The target was the chemotaxis protein CheE from Ferrovibrio, or possibly one domain of it. Its binding site was a mostly helical surface, with nonpolar side chains set among polar and charged ones. The starting design was a 64-residue minibinder. All structures and binding effects described here were predicted by computation, and none was measured in a laboratory.

Target sequence: MSNPSNGGETDAAPASQPADVQILKIKSRFSMLALREGGKPAAAALKAADAFLQAERNRYHGWVSDALQQLDQILDELPGSIPEALQAAYGLAMQIRDLGGTFNAPLVTDAADSMCELLYRLHAAGLYNAQAIATHQAVLRLVCAADQGQTSPDGMMEMLAGLKKIVGKFPRPQLPVKPGAGSTAQPH

Starting binder sequence: MTKKEIKNLLDYYFELDEKVDKSGKYSKAYKKFVQNIILYLASKLLENDPEIIMKTIKVFIKMD

Predicted structure:
């Protein structure tokens, strides 16, 4: 099964990549070592560390914005609701939730988690509710904008509690039956 | 419909929902009809006004 292409090596370059992460780790370790060894780091080193942390947060915001835009495109373009597209939307919501958790953005995390649970319940029960989806999209956009400093609305935690109550209106699928009861069970 | 028209209708139906909810004179079917209109209009509004979002959530929560 070899596919030797004729010279035009496709650069399967590490888009997600380790070189940037390793540079970030090394830089952070040097900052900690400087504090241990000299006591007081130079003002330039502290400023460089702050700039580095800000660049990481800017990349995070970009990743969340990109995932959110893709999620909204899928959900807004689904008047006929396709299980495959709901599954793709679920994956994007999980990505946003995981990014929010990694960067300590609990409102983003909680809103995305509520969207994940909604989409799971709708898909598993064979249901569709455009209004519940749209309400979650609106809250998710709001908390993401607030996380980016674009707005500062009141009541976002109350909104999140409300989303969980909306999700509670939809049935949660039952746990898998005991082993040996169903032969067509999914491997997972 | 424009976003301004949707917002104006939402304001009207939010006020109607409050009146209908406080009164014992309206059928459950009519109350649900008003609530469904609110949820439909809110789902068509692309602007994310926090006040409208919170009111929509409250309507959704109380819906049977």
């Amino acid at each position: 099964m070899s596919n030797p292409s004729n010279g035009g090596e496709t650069d399967a370059a590490p888009a997600s990549q380790p070189a940037d992460v390793q540079i970030l780790k090394i830089k952070s370790r040097f900052s900690m070592l400087a504090l241990r060894e000299g006591g007081k780091p130079a003002a330039a080193a502290l400023k460089a560390a702050d700039a580095f942390l800000q660049a990481e947060r800017n990349r995070y915001h970009g990743w969340v914005s990109d995932a959110l835009q893709q999620l909204d495109q899928i959900l807004d373009e689904l008047p006929g609701s396709i299980p495959e597209a709901l599954q793709a939307a679920y994956g994007l919501a999980m990505q946003i939730r995981d990014l929010g958790g990694t960067f300590n953005a609990p409102l983003v995390t909680d809103a995305a988690d509520s969207m994940c649970e909604l989409l799971y319940r709708l898909h598993a029960a064979g249901l569709y509710n455009a209004q519940a989806i749209a309400t979650h999209q609106a809250v998710l956009r709001l908390v993401c904008a607030a996380d980016q400093g674009q707005t500062s609305p009141d009541g976002m935690m109350e909104m999140l509690a409300g989303l969980k109550k909306i999700v509670g209106k939809f049935p949660r699928p039952q746990l898998p039956v005991k082993p040996g009861a169903g032969s067509t069970a999914q491997p997972h | 419909m424009t976003k301004k028209e949707i917002k104006n209708l939402l304001d009207y139906y939010f006020e109607l929902d409050e009146k209908v909810d406080k009164s014992g004179k309206y059928s459950k079917a009519y109350k649900k009809f008003v609530q469904n209109i609110i949820l439909y209009l809110a789902s068509k509004l692309l602007e994310n006004d926090p006040e409208i979002i919170m009111k929509t959530i409250k309507v959704f929560i109380k819906m049977d």

The binder's third helix lay against the target segments from Gln131 to Leu142 and from Glu158 to Lys169, with further contacts from its second helix and loops. Below, residues numbered up to 64 belong to the binder, and all higher numbers to the target.

## Variant 1: positions 56 and 60

The mutations p.Thr56Asn and p.Phe60Gln altered the starting design's third helix. Thr56 had grazed target Thr135, while Phe60 had rested against Gln131, Ala132, Ile166 and Lys169. Predicted affinity was far lower, and the variant was discarded. It could not be placed reliably on the target. Replacing a broad aromatic ring with a polar amide may have contributed, as may asparagine's weak preference for helices.

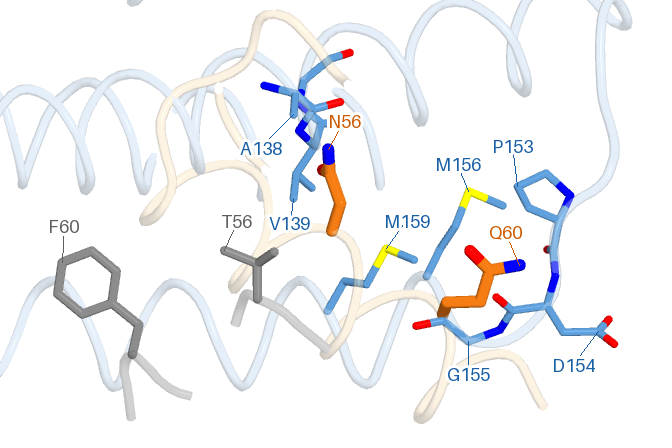
The mutations p.Phe60Gln and p.Thr56Asn, overlaid on the earlier design's pose near target Ala138, Val139 and Met159, with old side chains gray, new ones orange and target residues blue. The close-ups each come from a single predicted structure, whose polar contacts are dashed; the text follows the consensus of the predictions, so the two can differ.

## Variant 2: positions 46 and 47

In the loop preceding that helix, p.Leu46Arg replaced a residue that brushed target Arg141, and p.Glu47Met one with no lasting contact. The pair was expected to enhance affinity and became the best design so far. Arg46 formed a salt bridge with Asp76 and Met47 settled against Ala138, although Pro50 lost Pro153. Charge pairing and added nonpolar contact were both plausible causes.

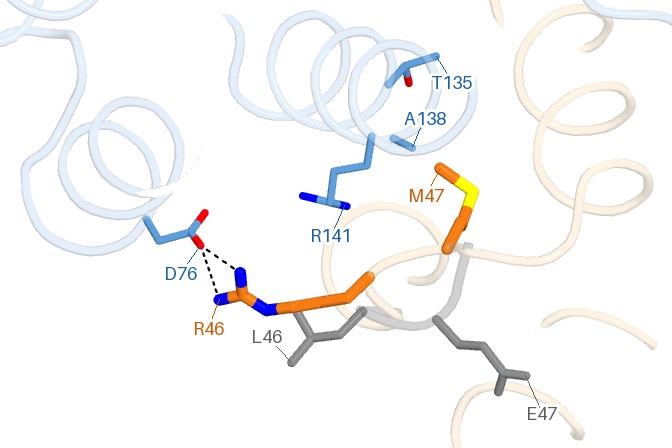
The mutations p.Leu46Arg and p.Glu47Met, with target Asp76, Thr135, Ala138 and Arg141.

## Variant 3: positions 40 and 53

Next came p.Tyr40Ile and p.Ile53Leu. Tyr40, in the second helix, had only skimmed target Gln131; Ile53, in the third, had contacted Ala138 and Met159. This variant ranked worse and was dropped. Ile40 remained peripheral and Leu53 added Val139, but Met47 lost Ala138. Leucine's different branching may have disturbed the neighboring packing.

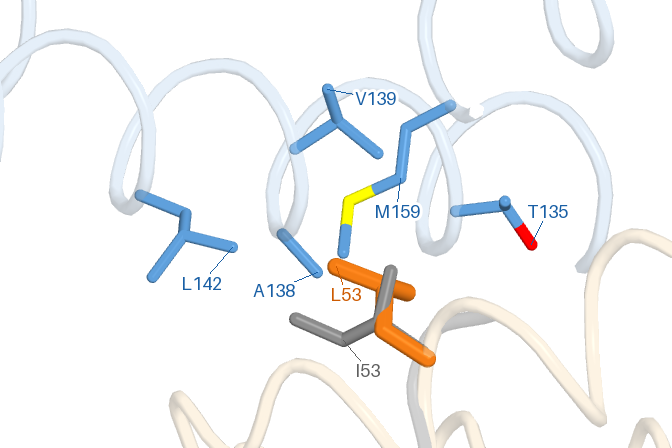
The mutation p.Ile53Leu, with target Ala138, Val139 and Met159.

## Variant 4: positions 60 and 61

The mutation p.Phe60Leu removed the ring lying between target Ala132 and Ile166. With it, p.Ile61Val shortened a residue that touched Gly162 and Lys165 and hydrogen-bonded through its backbone to Lys169. The combination was predicted to be deleterious and was not kept. Val61 preserved those contacts, whereas Leu60 gained Thr135 but lost Ala132 and Lys169, and Ile57 exchanged Ile166 for Leu163. Leucine probably covered the ring's site less well.

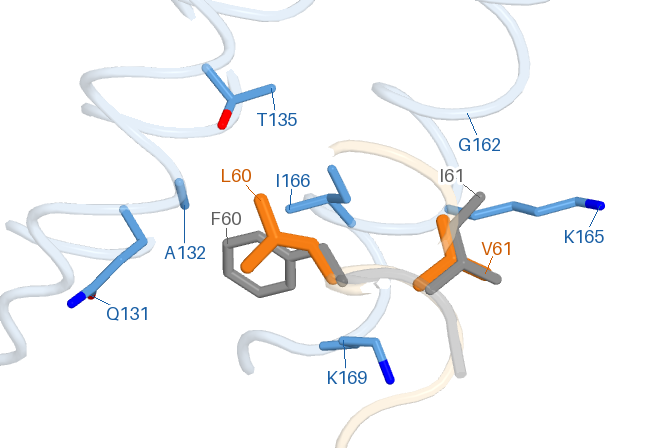
The mutations p.Phe60Leu and p.Ile61Val, with target Ala132, Gly162, Ile166 and Lys169.

## Variant 5: positions 57 and 60

Ile57 had sat mid-helix among target Thr135, Met159, Gly162 and Ile166, one turn from Phe60 and its contacts with Ala132 and Ile166. Introducing p.Ile57Tyr and p.Phe60Glu was expected to reduce affinity greatly, so neither was retained. No dependable binding arrangement emerged. Tyrosine may have been too bulky, and glutamate would have brought a charge against nonpolar surface.

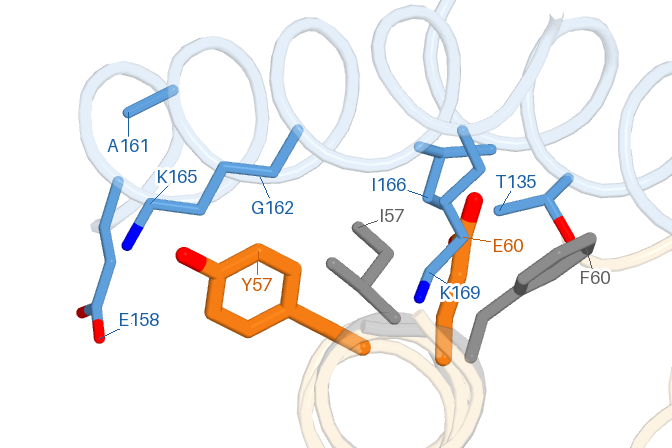
The mutations p.Ile57Tyr and p.Phe60Glu, overlaid on the earlier design's pose near target Thr135, Gly162 and Ile166.

## Variant 6: positions 47 and 63

Two loop methionines were replaced by p.Met47Glu and p.Met63Glu. Met47 had touched target Ala138, and Met63 had made a backbone hydrogen bond to Lys169. The change was predicted to be neutral and was not adopted. Neither glutamate engaged the target consistently, and Ile57 and Ile61 lost contacts. New hydrogen bonds, from Arg46 to Gln137 and from the Lys62 backbone to Lys169, may have compensated.

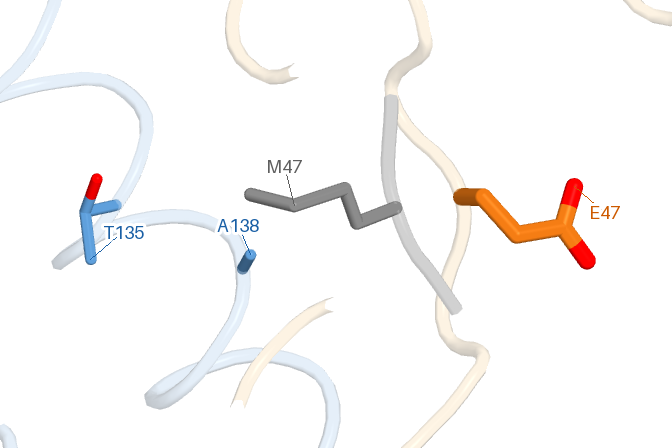
The mutation p.Met47Glu, with target Thr135 and Ala138.

## Variant 7: positions 57 and 61

The mutations p.Ile57His and p.Ile61Tyr changed the isoleucines facing target Gly162, the first also touching Met159 and the second Lys165. The variant ranked far worse and was set aside. Its position on the target was uncertain. Because glycine lets a neighboring helix approach closely, rigid rings may not have fitted there.

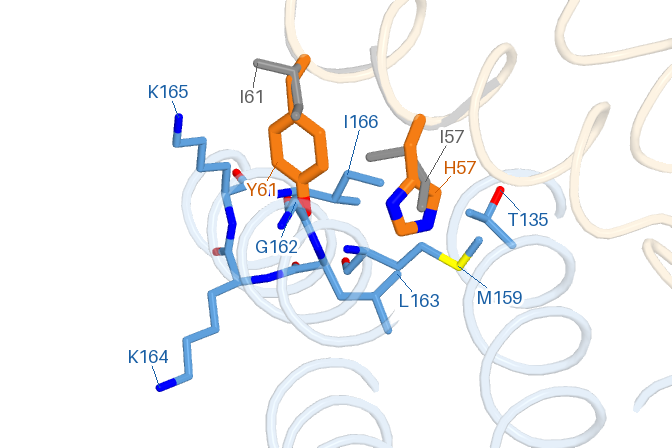
The mutations p.Ile57His and p.Ile61Tyr, overlaid on the earlier design's pose near target Met159, Gly162 and Lys165.

## Variant 8: positions 34 and 46

Here p.Val34Ile altered a second-helix residue with no regular target contact, and p.Arg46Leu removed the partner of target Asp76. Predicted affinity was lower, leaving variant 2 in place. Ile34 stayed out of the interface, Leu46 merely brushed Arg141, and Met47 lost Ala138. The missing salt bridge was the likeliest cause.

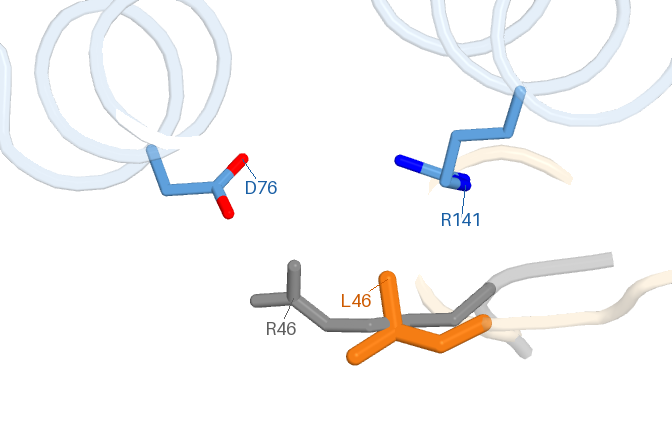
The mutation p.Arg46Leu, with target Asp76 and Arg141.

## Variant 9: positions 46 and 60

This variant combined p.Arg46His, at the salt bridge to target Asp76, with p.Phe60Gln, at the ring contacting Gln131, Ala132, Ile166 and Lys169. It ranked worse and was not carried forward. His46, shorter and mostly uncharged, found no consistent partner. Gln60 hydrogen-bonded to Thr135 but gave up Ala132 and Lys169, and Ile57 gained Leu163. The new contacts apparently did not repay the losses.

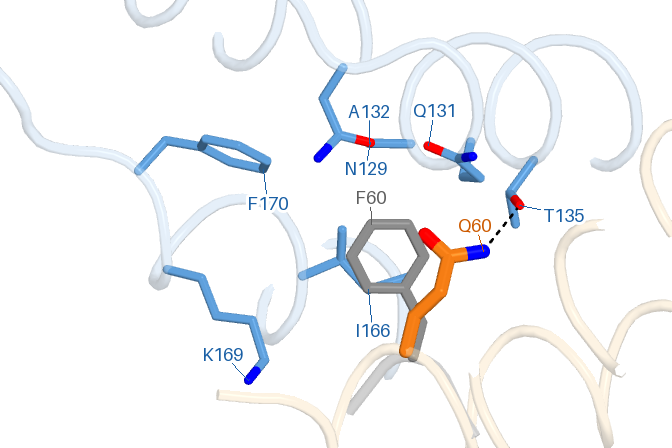
The mutation p.Phe60Gln, with target Gln131, Ala132, Thr135 and Ile166.

## Variant 10: positions 57 and 60

The conservative mutations p.Ile57Leu and p.Phe60Tyr changed two residues that both touched target Ile166. They were predicted to be strongly deleterious and were dropped. Leu57 lost Ile166, but Tyr60 kept the ring's contacts and added hydrogen bonds to Asn129 and, through its backbone, Lys169. Ile53 also gained Leu142. These contacts did not explain so large a decline.

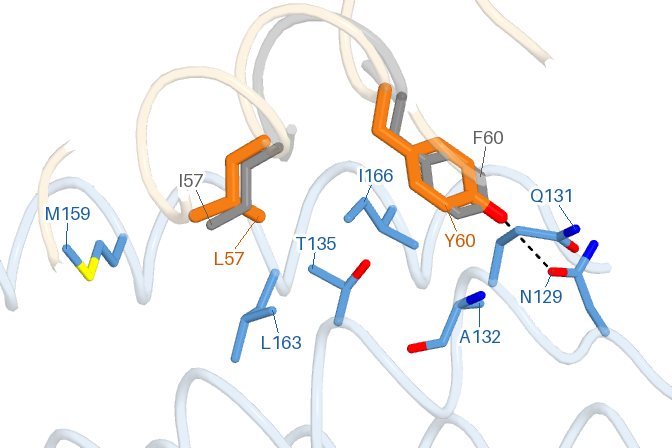
The mutations p.Phe60Tyr and p.Ile57Leu, with target Asn129, Met159 and Ile166.

## Variant 11: positions 60 and 61

The mutation p.Phe60Tyr added a hydroxyl to the ring beside target Ala132 and Ile166, while p.Ile61Gln replaced the side chain against Gly162 and Lys165. Predicted affinity was much lower, and variant 2 remained the best design so far. The complex could not be modelled with confidence. Both mutations added polar groups, which may have been costly to bury.

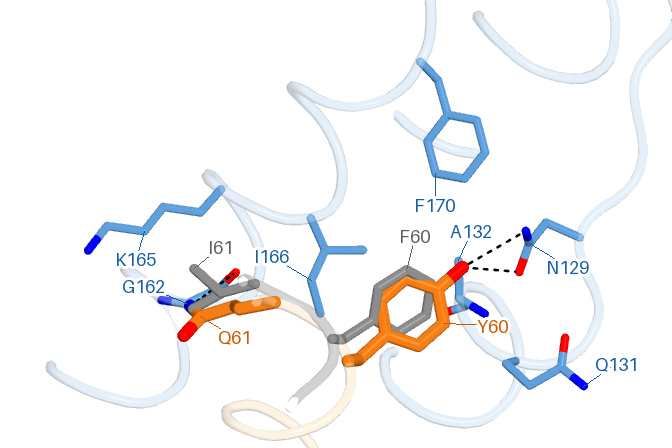
The mutations p.Phe60Tyr and p.Ile61Gln, with target Asn129, Gly162, Lys165 and Ile166.

## Variant 12: positions 54 and 61

In the third helix, p.Met54Leu changed the residue against target Glu158 and Met159, and p.Ile61Val the one against Gly162 and Lys165. The variant ranked better and became the best design so far. Both residues kept their partners. Elsewhere, Pro50 regained Pro153, Lys58 formed a salt bridge with Glu158, and the Phe60 backbone hydrogen-bonded to Lys169. The compact side chains may have let the helix seat better. Val61 had also appeared in variant 4, suggesting that Leu60 was the liability there.

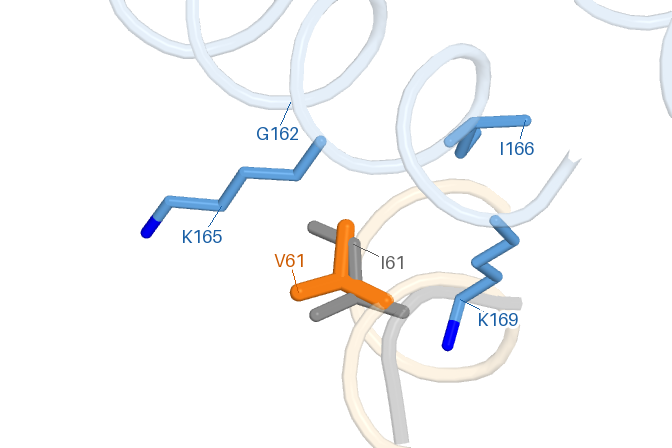
The mutation p.Ile61Val, with target Gly162, Lys165 and Lys169.

## Variant 13: positions 39 and 63

Leu39, in the second helix, had leaned on target Gln131, and Met63 had bonded through its backbone to Lys169. The mutations p.Leu39Phe and p.Met63Ile were expected to reduce affinity sharply and were discarded. Both new residues kept those contacts, but Ser43 lost Gln131 and Phe60 lost its backbone hydrogen bond. Extra bulk or branching may have shifted the binder, though the size of the decline was unexplained.

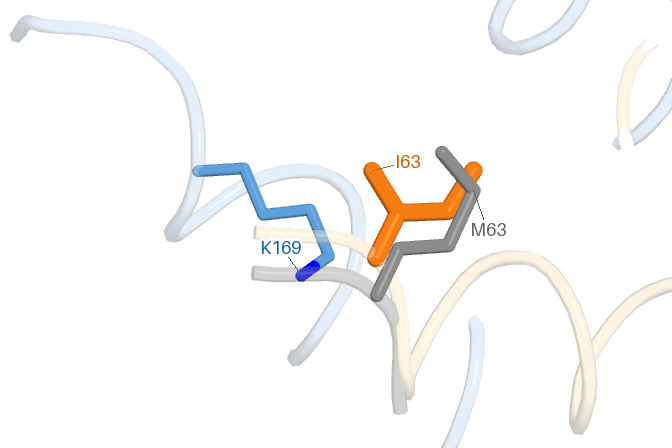
The mutation p.Met63Ile, with target Lys169.

## Variant 14: positions 40 and 43

The mutations p.Tyr40Glu and p.Ser43Lys placed charges on the second helix, where Tyr40 had grazed target Gln131 and Ser43 had rested against it. Predicted affinity was higher, making this the best design so far. Glu40 stayed marginal, Lys43 lay against Ala130 and Ala134, and Met47 gained Thr135. Lysine's long hydrocarbon stem probably covered alanines that serine could not, although Glu40 may also have contributed.

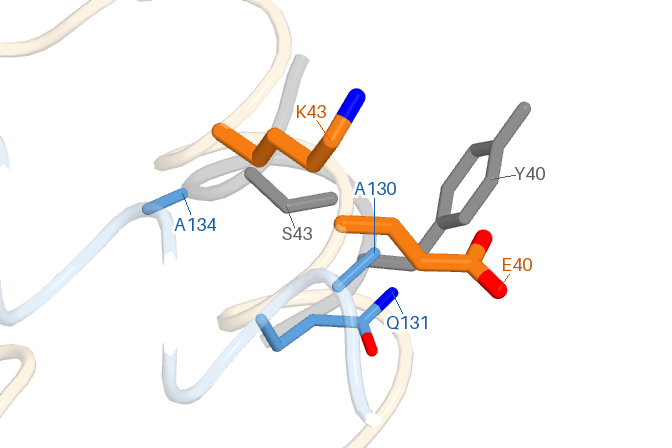
The mutations p.Ser43Lys and p.Tyr40Glu, with target Ala130, Gln131 and Ala134.

## Variant 15: positions 43 and 47

The reversions p.Lys43Ser and p.Met47Glu replaced side chains that touched, respectively, target Ala130 and Ala134, and Thr135 and Ala138. Together they were predicted to be deleterious, and neither was kept. Ser43 scarcely reached Ala134, and Glu47 made no lasting contact. Uncovering this alanine-rich face probably accounted for the result.

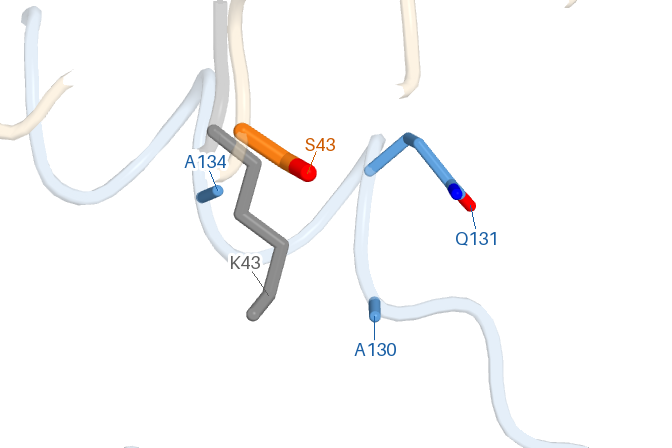
The mutation p.Lys43Ser, with target Ala130, Gln131 and Ala134.

## Variant 16: positions 47 and 54

With p.Met47Gln and p.Leu54Met, the changes fell on residues contacting target Thr135 and Ala138, and Glu158 and Met159, respectively. This variant ranked worse and was dropped. Gln47 disengaged, while Met54 kept its partners. Glu40 gained a hydrogen bond to Gln131, but Pro50 lost Pro153 and the Lys58 salt bridge disappeared. Those last contacts had arrived with variant 12, hinting that Leu54 supported them.

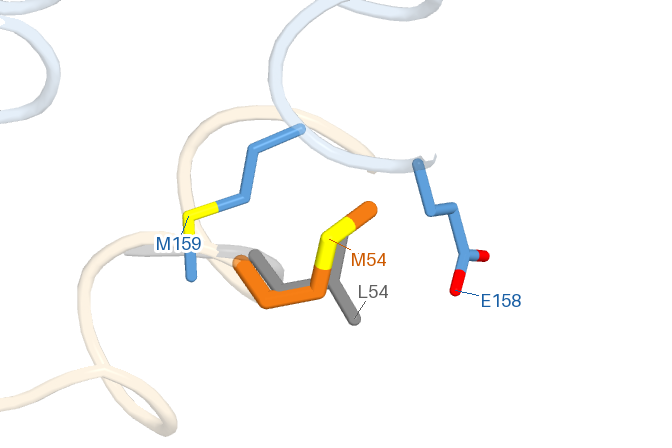
The mutation p.Leu54Met, with target Glu158 and Met159.

## Variant 17: positions 47 and 60

The mutation p.Met47Gln, at the contact with target Thr135 and Ala138, was paired with p.Phe60Met, at the ring reaching from Gln131 to Lys169. The pair was expected to reduce affinity greatly and was not retained. Gln47 again found no stable partner. Met60 gained Thr135 but lost Lys169, including the backbone hydrogen bond. A flexible chain seemed a poor substitute for the flat ring.

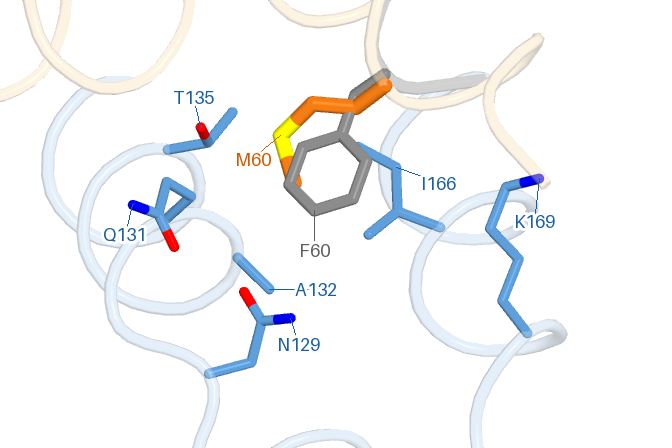
The mutation p.Phe60Met, with target Gln131, Thr135, Ile166 and Lys169.

## Variant 18: positions 40 and 46

The mutation p.Glu40Asp shortened a residue at the edge of target Gln131. Alongside it, p.Arg46Leu removed an arginine that by then paired with Asp72 and Asp76, despite lying near the like-charged Arg141. Predicted affinity was lower, and the variant was set aside. Asp40 remained peripheral, and Leu46 only grazed Arg141. Attraction to the aspartates had probably outweighed any repulsion.

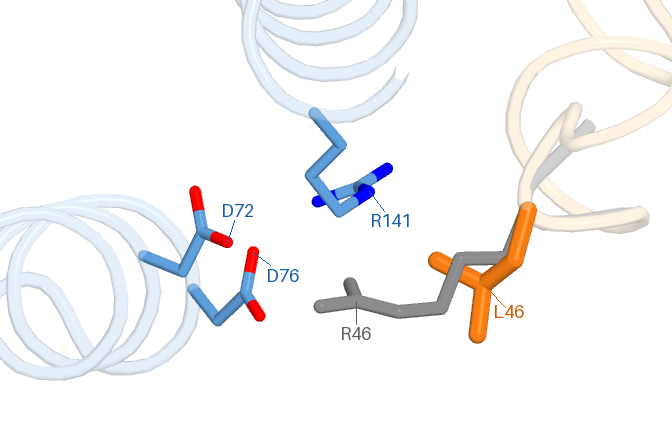
The mutation p.Arg46Leu, with target Asp72, Asp76 and Arg141.

## The resulting design

Variant 14 was the best overall. It carried p.Tyr40Glu, p.Ser43Lys, p.Leu46Arg, p.Glu47Met, p.Met54Leu and p.Ile61Val, ranked far better than the starting design, and had a confidently predicted interface.

Final binder sequence: MTKKEIKNLLDYYFELDEKVDKSGKYSKAYKKFVQNIILELAKKLRMNDPEIILKTIKVFVKMD

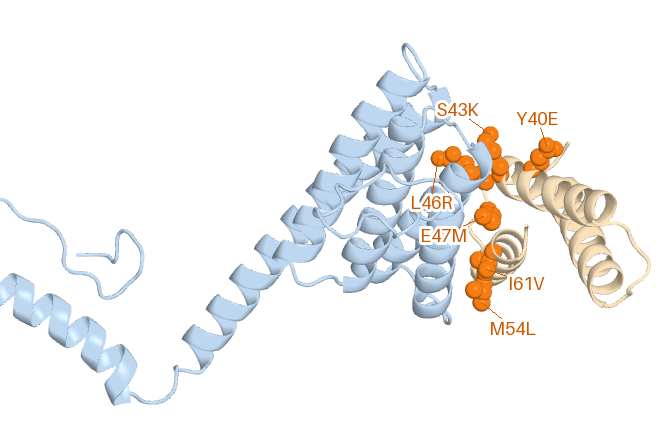
The final complex, with the target pale blue, the binder pale orange and side chains that differ from the start as orange spheres.

Because mutations came in pairs, preferences at single positions remained inferences. The predictions favored a closely fitted, nonpolar third helix: Pro50 and Ile53 by target Leu142, Leu54 against Met159, Ile57 and a compact Val61 over Gly162, and Phe60 between Ala132 and Ile166. Backbone hydrogen bonds to Lys169 secured its end. Around this core, they favored arginine at 46 for the target's aspartates, lysine at 58 for Glu158, and long side chains at 43 and 47 over Ala130, Ala134 and Ala138, although losing Met47 was tolerated once.

The predictions argued against replacing Ile57, Phe60 or Arg46, since every variant that did so ranked worse, even with similar residues or added hydrogen bonds. They also disfavored rings or polar side chains facing Gly162, and possibly extra bulk at position 39.